# A Minibinder on the Surface of Thioredoxin

The patch of bacterial thioredoxin that this binder covers is made of loops and neighboring helices, where hydrophobic side chains lie among charged ones. Every structure and outcome described here comes from computation, and none has been measured in the laboratory.

Target sequence: MGERATLVQFSTAFCQPCRATRRILDEVAGMVAGVTHVEVDAEARLDLVRRLGVMRTPTVLVLDAAGRVTRRASGQPRKADVIAALGDAVP

Starting binder, 91 residues: NEEERERERTMSVKEFIEKFKEYLRREGIPEKKVERMEKVLKRAIEDDGYEEEITFSAVKDLIFAVIGLFNPDPDDAENMAKNLYESLRAQ

The starting binder has no reliably predicted position on the target. Each candidate is made from the working design, the best sequence so far, and is judged against it.

## Helices 3 and 4 beside target Phe14 and Glu43

Aspartate in place of Lys32, glutamate in place of Gly68 and leucine in place of Phe70 together are predicted to favor complex formation. The binder now takes a definite position, with Leu70 of helix 4 against target Thr12 and Glu43. Glu68, on the same helix, grazes target Met55 and Arg56, while Asp32 of helix 3 has no lasting partner. The three contributions cannot be separated, and all pass into the working design.

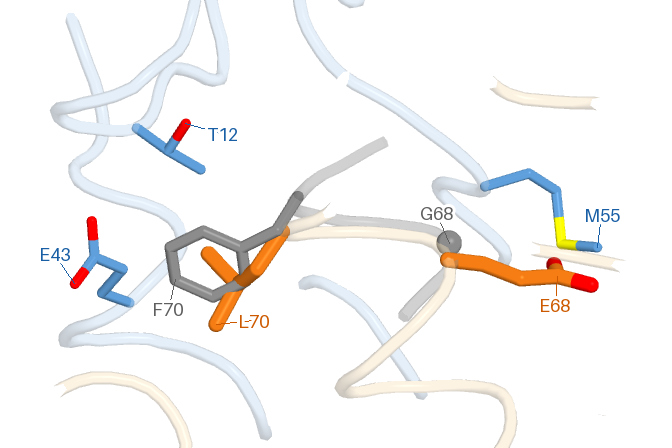
Leucine in place of Phe70 and glutamate in place of Gly68, with old side chains gray, new ones orange, and target Thr12, Glu43 and Met55 blue. The close-ups each come from a single predicted structure, whose polar contacts are dashed; the text follows the consensus of the predictions, so the two can differ.

With proline in place of Arg36, the binder's predicted affinity falls. This helix 3 arginine lies against target Phe14 and forms a salt bridge with target Glu43, whereas the candidate has no dependable placement. Proline removes the charge and lacks the backbone amide hydrogen a helix uses, and either loss could be responsible.

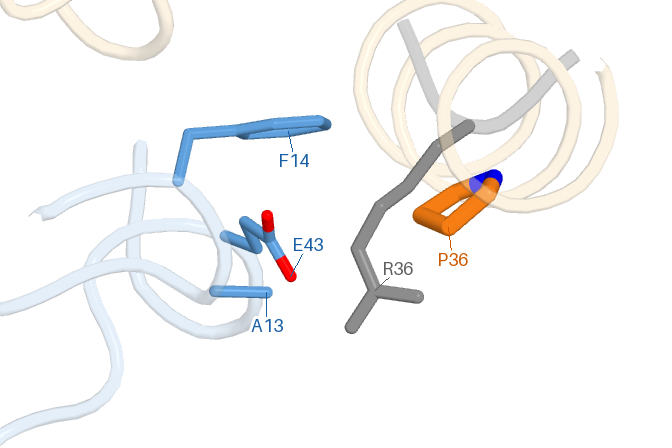
Proline in place of Arg36, beside target Ala13, Phe14 and Glu43.

The sequence containing tyrosine in place of Arg36, valine in place of Arg43 and tryptophan in place of Val66 is expected to bind far more loosely. No clear complex emerges. It gives up the salt bridge of Arg36 and the side chain by which binder Arg43 hydrogen-bonds to the backbone of target Ala44. It also adds bulk where Val66 only brushes target Leu46.

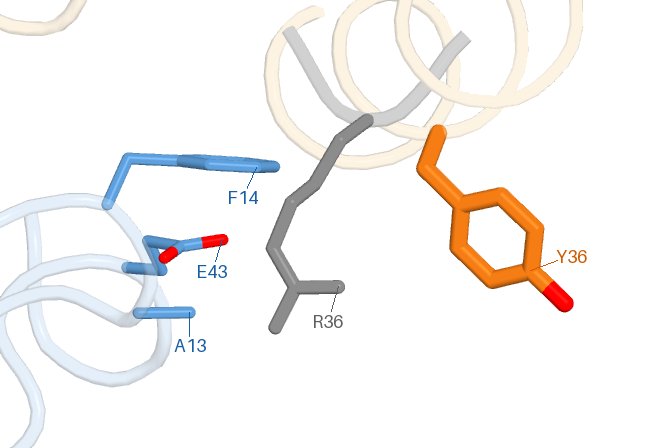
Tyrosine in place of Arg36, overlaid on the earlier design's pose, with target Ala13, Phe14 and Glu43.

Histidine in place of Arg36, lysine in place of Arg43 and phenylalanine in place of Leu70 leave predicted complex formation essentially unaffected. His36 still meets target Phe14 and exchanges the salt bridge to Glu43 for a hydrogen bond. Lys43 loses the hydrogen bond to target Ala44, and Phe70 rests on target Phe14 and Glu43 rather than Thr12 and Glu43. Gains and losses may cancel, and the working design stands.

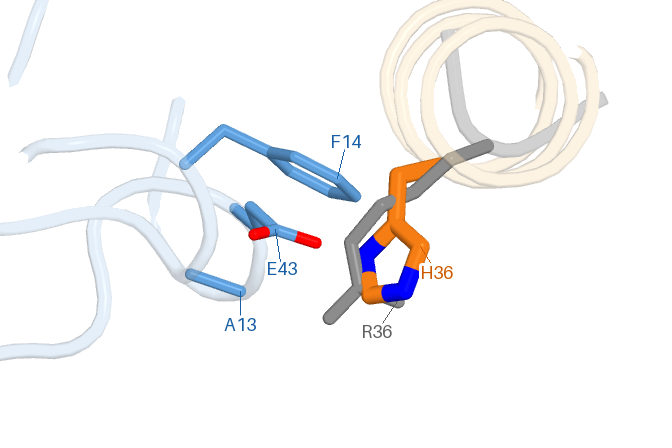
Histidine in place of Arg36, beside target Ala13, Phe14 and Glu43.

## A binder loop and its flanking helices

When the binder takes serine in place of Tyr50, its computed affinity drops. This loop tyrosine has no persistent contact with the target, so contacts do not explain why the candidate's position becomes uncertain. The ring may support the binder's own fold.

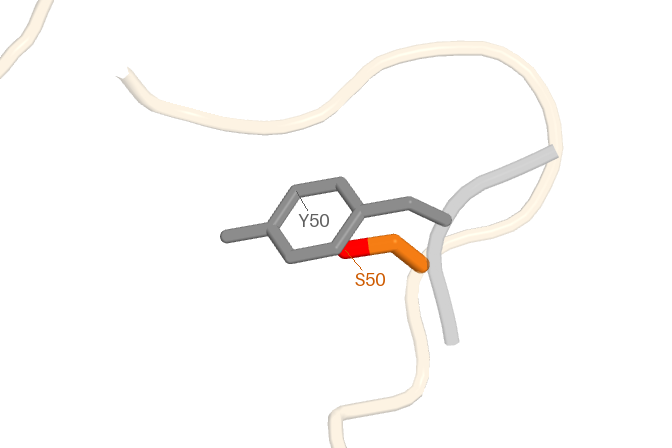
Serine in place of Tyr50, with no target residue near enough to draw.

A candidate with glutamate in place of Lys33 and methionine in place of both Arg43 and Leu70 is predicted to bind much more weakly. The original side chains meet target Phe14, the Ala44 backbone, and Thr12 and Glu43, respectively, but the candidate finds no settled position. Both helix 3 substitutions make the binder more negative, which may be unwelcome near target Glu43.

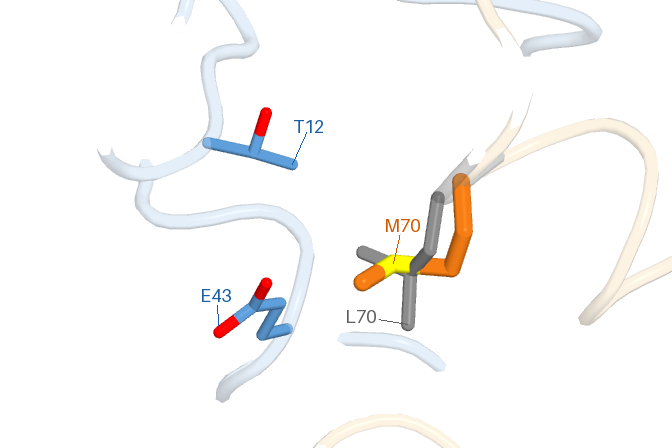
Methionine in place of Leu70, beside target Thr12 and Glu43.

Histidine in place of Arg36, leucine in place of Ala65 and glycine in place of Glu68 are expected to favor complex formation. His36 lies against target Phe14 and Glu43, with a hydrogen bond replacing the salt bridge. Leu65 offers target Arg50 more hydrocarbon than alanine does, and Gly68 skims target Met55, Arg56 and Thr57.

Elsewhere, binder Arg43 gains a hydrogen bond to the backbone of target Glu43, and binder Pro74 meets target Arg56. Binder Leu69 leaves target Ala42 and gains a backbone hydrogen bond to Thr57. This suggests a closer fit, though no single substitution can claim it. The candidate becomes the working design.

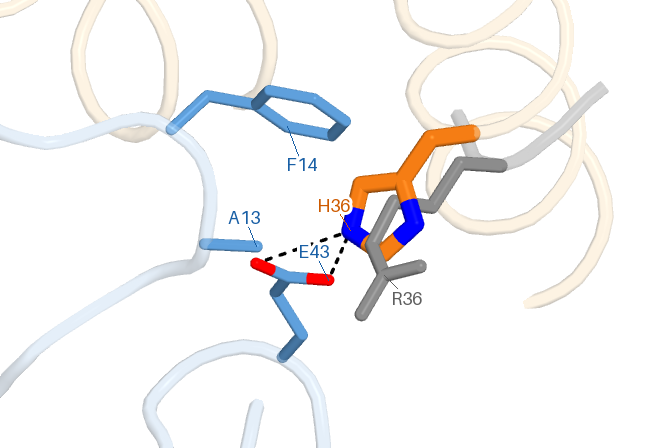
Histidine in place of Arg36, with target Ala13, Phe14 and Glu43.

## Along helix 4

With glutamate in place of Asp61, modelled affinity holds about steady. The longer side chain reaches target Arg50 to form a salt bridge, where aspartate has no regular partner. The costs of shedding water and fixing a flexible chain may offset the attraction, and Asp61 stays.

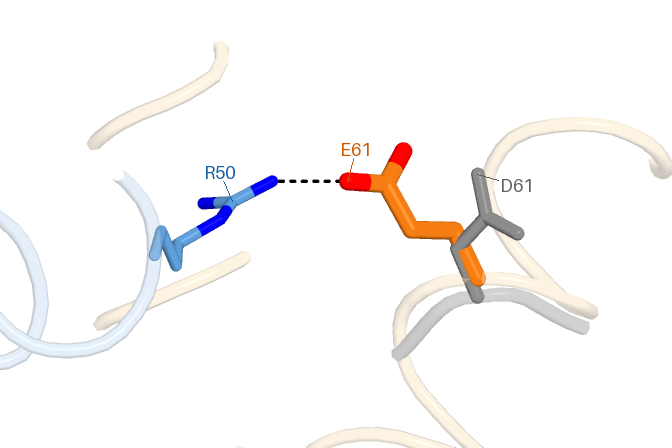
Glutamate in place of Asp61, beside target Arg50.

The sequence containing arginine in place of Gly68 is predicted to bind about as tightly as before. Arginine leans on target Met55, which glycine only skims, while binder Leu69 gains packing with target Thr12 and Ala42 and loses it with Arg56. The exchange appears even, and glycine is retained.

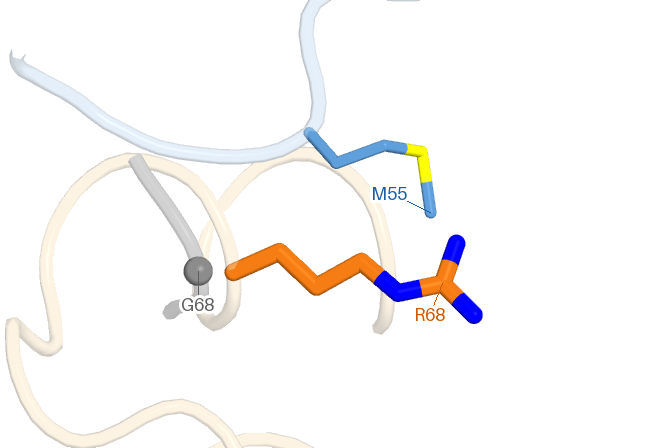
Arginine in place of Gly68, beside target Met55.

Phenylalanine in place of Leu70 is computed to favor complex formation strongly. Leucine here rests on target Thr12 alone, whereas the ring also reaches Phe14, and binder Leu65 gains contact with target Met55. Aromatic packing plausibly explains the gain. The same substitution belongs to an earlier neutral candidate, so its value may depend on its neighbors. Phe70 joins the working design.

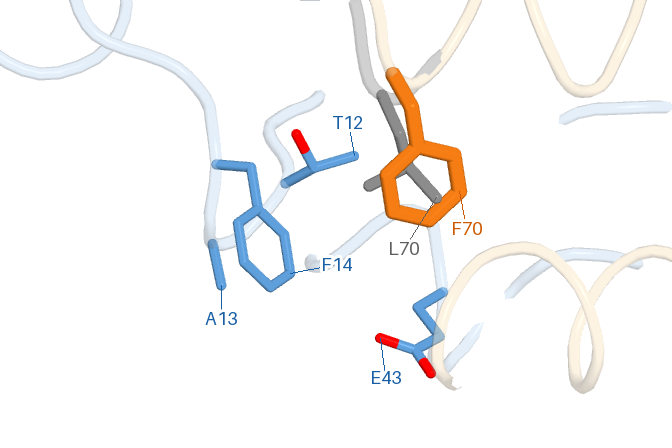
Phenylalanine in place of Leu70, among target Thr12, Ala13, Phe14 and Glu43.

## Around target Leu46, Arg50 and Met55

With asparagine in place of Lys33, proline in place of Arg43 and leucine in place of Phe64, predicted affinity declines. Position 33 still meets target Phe14, and position 64 still brushes target Met55. Pro43, however, loses both the hydrogen bond to the target's Glu43 backbone and the packing on Leu46. It may also distort helix 3, making it the likeliest cause.

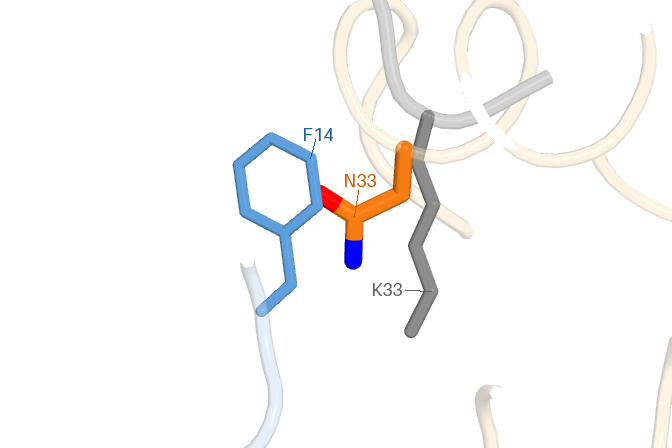
Asparagine in place of Lys33, beside target Phe14.

A candidate carrying tyrosine in place of Ala44, glutamine in place of Leu62 and leucine in place of Gly68 is expected to bind far more loosely. It cannot be placed reliably, although the replaced residues make only glancing contacts: Ala44 with target Leu46 and Arg50, Leu62 with Arg50, and Gly68 with the Met55 loop. Added bulk may crowd the interface, or glutamine may weaken the binder's core.

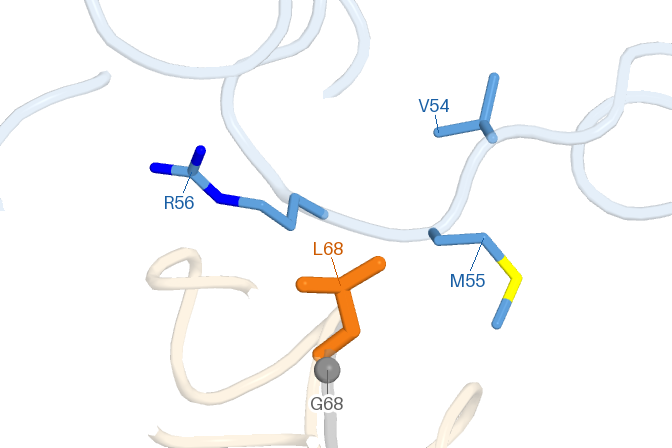
Leucine in place of Gly68, overlaid on the earlier design's pose, with target Val54, Met55 and Arg56.

Tyrosine in place of Leu69 is predicted to disfavor complex formation sharply. Leucine nestles among target Val49, Met55 and Arg56 and makes a backbone hydrogen bond to Thr57, while the candidate has no convincing position. The site probably cannot accommodate a longer, rigid side chain with a polar tip.

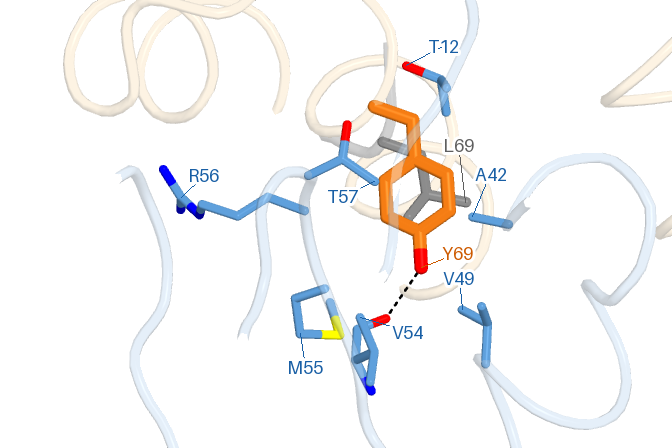
Tyrosine in place of Leu69, among target residues including Val49, Met55, Arg56 and Thr57.

When the binder takes valine in place of Ala44, glutamate in place of Asp48 and phenylalanine in place of Gly68, its computed affinity falls steeply. The local contacts hardly explain this: Val44 rests on target Leu46, Glu48 preserves the salt bridge to Arg50, and Phe68 grazes Met55 and Arg56. Shifted packing may be the cause. Binder His36 and Leu65 gain target Ala13 and Leu46, but binder Val40, Leu65 and Leu69 lose target Leu46, Met55 and Val49, respectively.

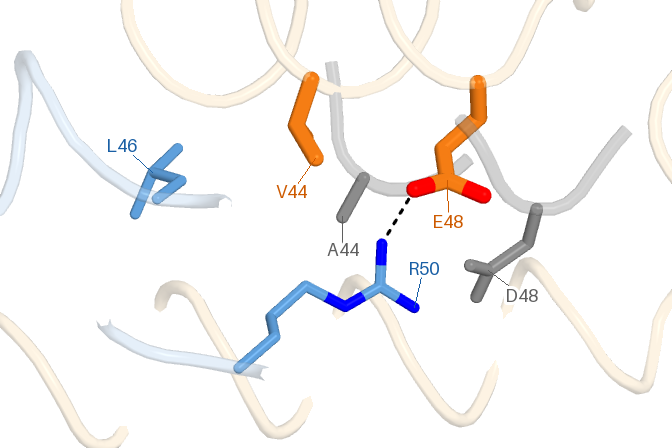
Valine in place of Ala44 and glutamate in place of Asp48, beside target Leu46 and Arg50.

## The edge near target Phe14

The sequence containing alanine in place of Asp48, isoleucine in place of Phe64 and leucine in place of Phe70 is modelled as binding much less tightly. Ala48 cannot form the salt bridge to target Arg50, Leu70 meets target Thr12 and Glu43 but misses Phe14, and position 64 remains marginal. Binder Asp32, Leu65 and Pro72 also lose their packing on target Phe14, Met55 and Pro17, respectively. Removing the ring at 70 probably contributes, given its earlier effect alone.

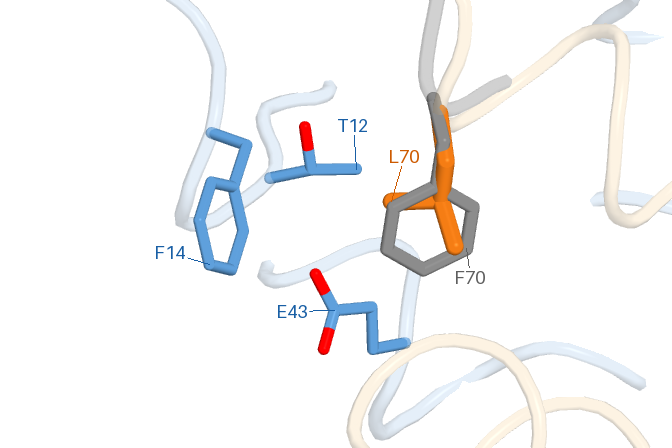
Leucine in place of Phe70, beside target Thr12, Phe14 and Glu43.

Glutamate in place of Asp32 is predicted to favor complex formation. Both side chains lie against target Phe14, so the contacts offer no clear reason, although the extra methylene may fit the ring better. Glu32 enters the working design.

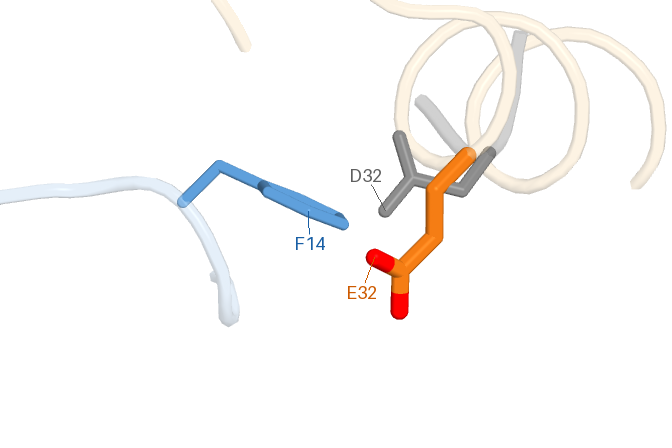
Glutamate in place of Asp32, beside target Phe14.

## The whole interface

The best design overall is predicted to bind far better than the start. With Gly68 and Phe70 restored, it differs only by Glu32, His36 and Leu65.

Final sequence: NEEERERERTMSVKEFIEKFKEYLRREGIPEEKVEHMEKVLKRAIEDDGYEEEITFSAVKDLIFLVIGLFNPDPDDAENMAKNLYESLRAQ

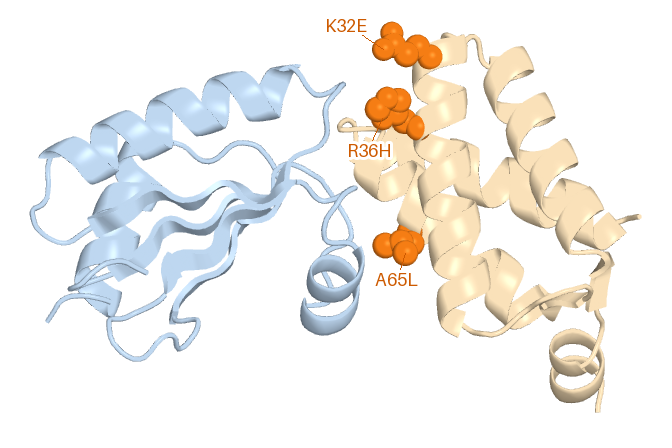
The final complex, with the target pale blue, the binder pale orange and the side chains that differ from the start as orange spheres.

The predictions favor a hydrophobic center on binder helix 4. Leucine at 69 fits among target Val49, Met55 and Arg56, and leucine at 65 spans Arg50 and Met55. Phenylalanine is preferred at 70, although in the final complex it rests on target Thr12 and Glu43, so reaching Phe14 may not be its whole advantage. Binder Leu69 and Pro72 make backbone hydrogen bonds to target Thr57 and Arg56, while Pro72 and Pro74 cover target Pro17 and Arg56.

On helix 3, the favored arrangement surrounds target Phe14 with glutamate at 32, lysine at 33 and a side chain at 36 that can also hydrogen-bond to target Glu43. Binder Val40 and Arg43 cover target Leu46, and Asp48 pairs with target Arg50.

The predictions argue against proline at 36, tyrosine at 69 and serine at 50. Proline at 43 and large hydrophobic residues at 44 and 68 are also suspect, though they appear only alongside other substitutions. An added salt bridge at 61 or an arginine contact at 68 brings no predicted benefit.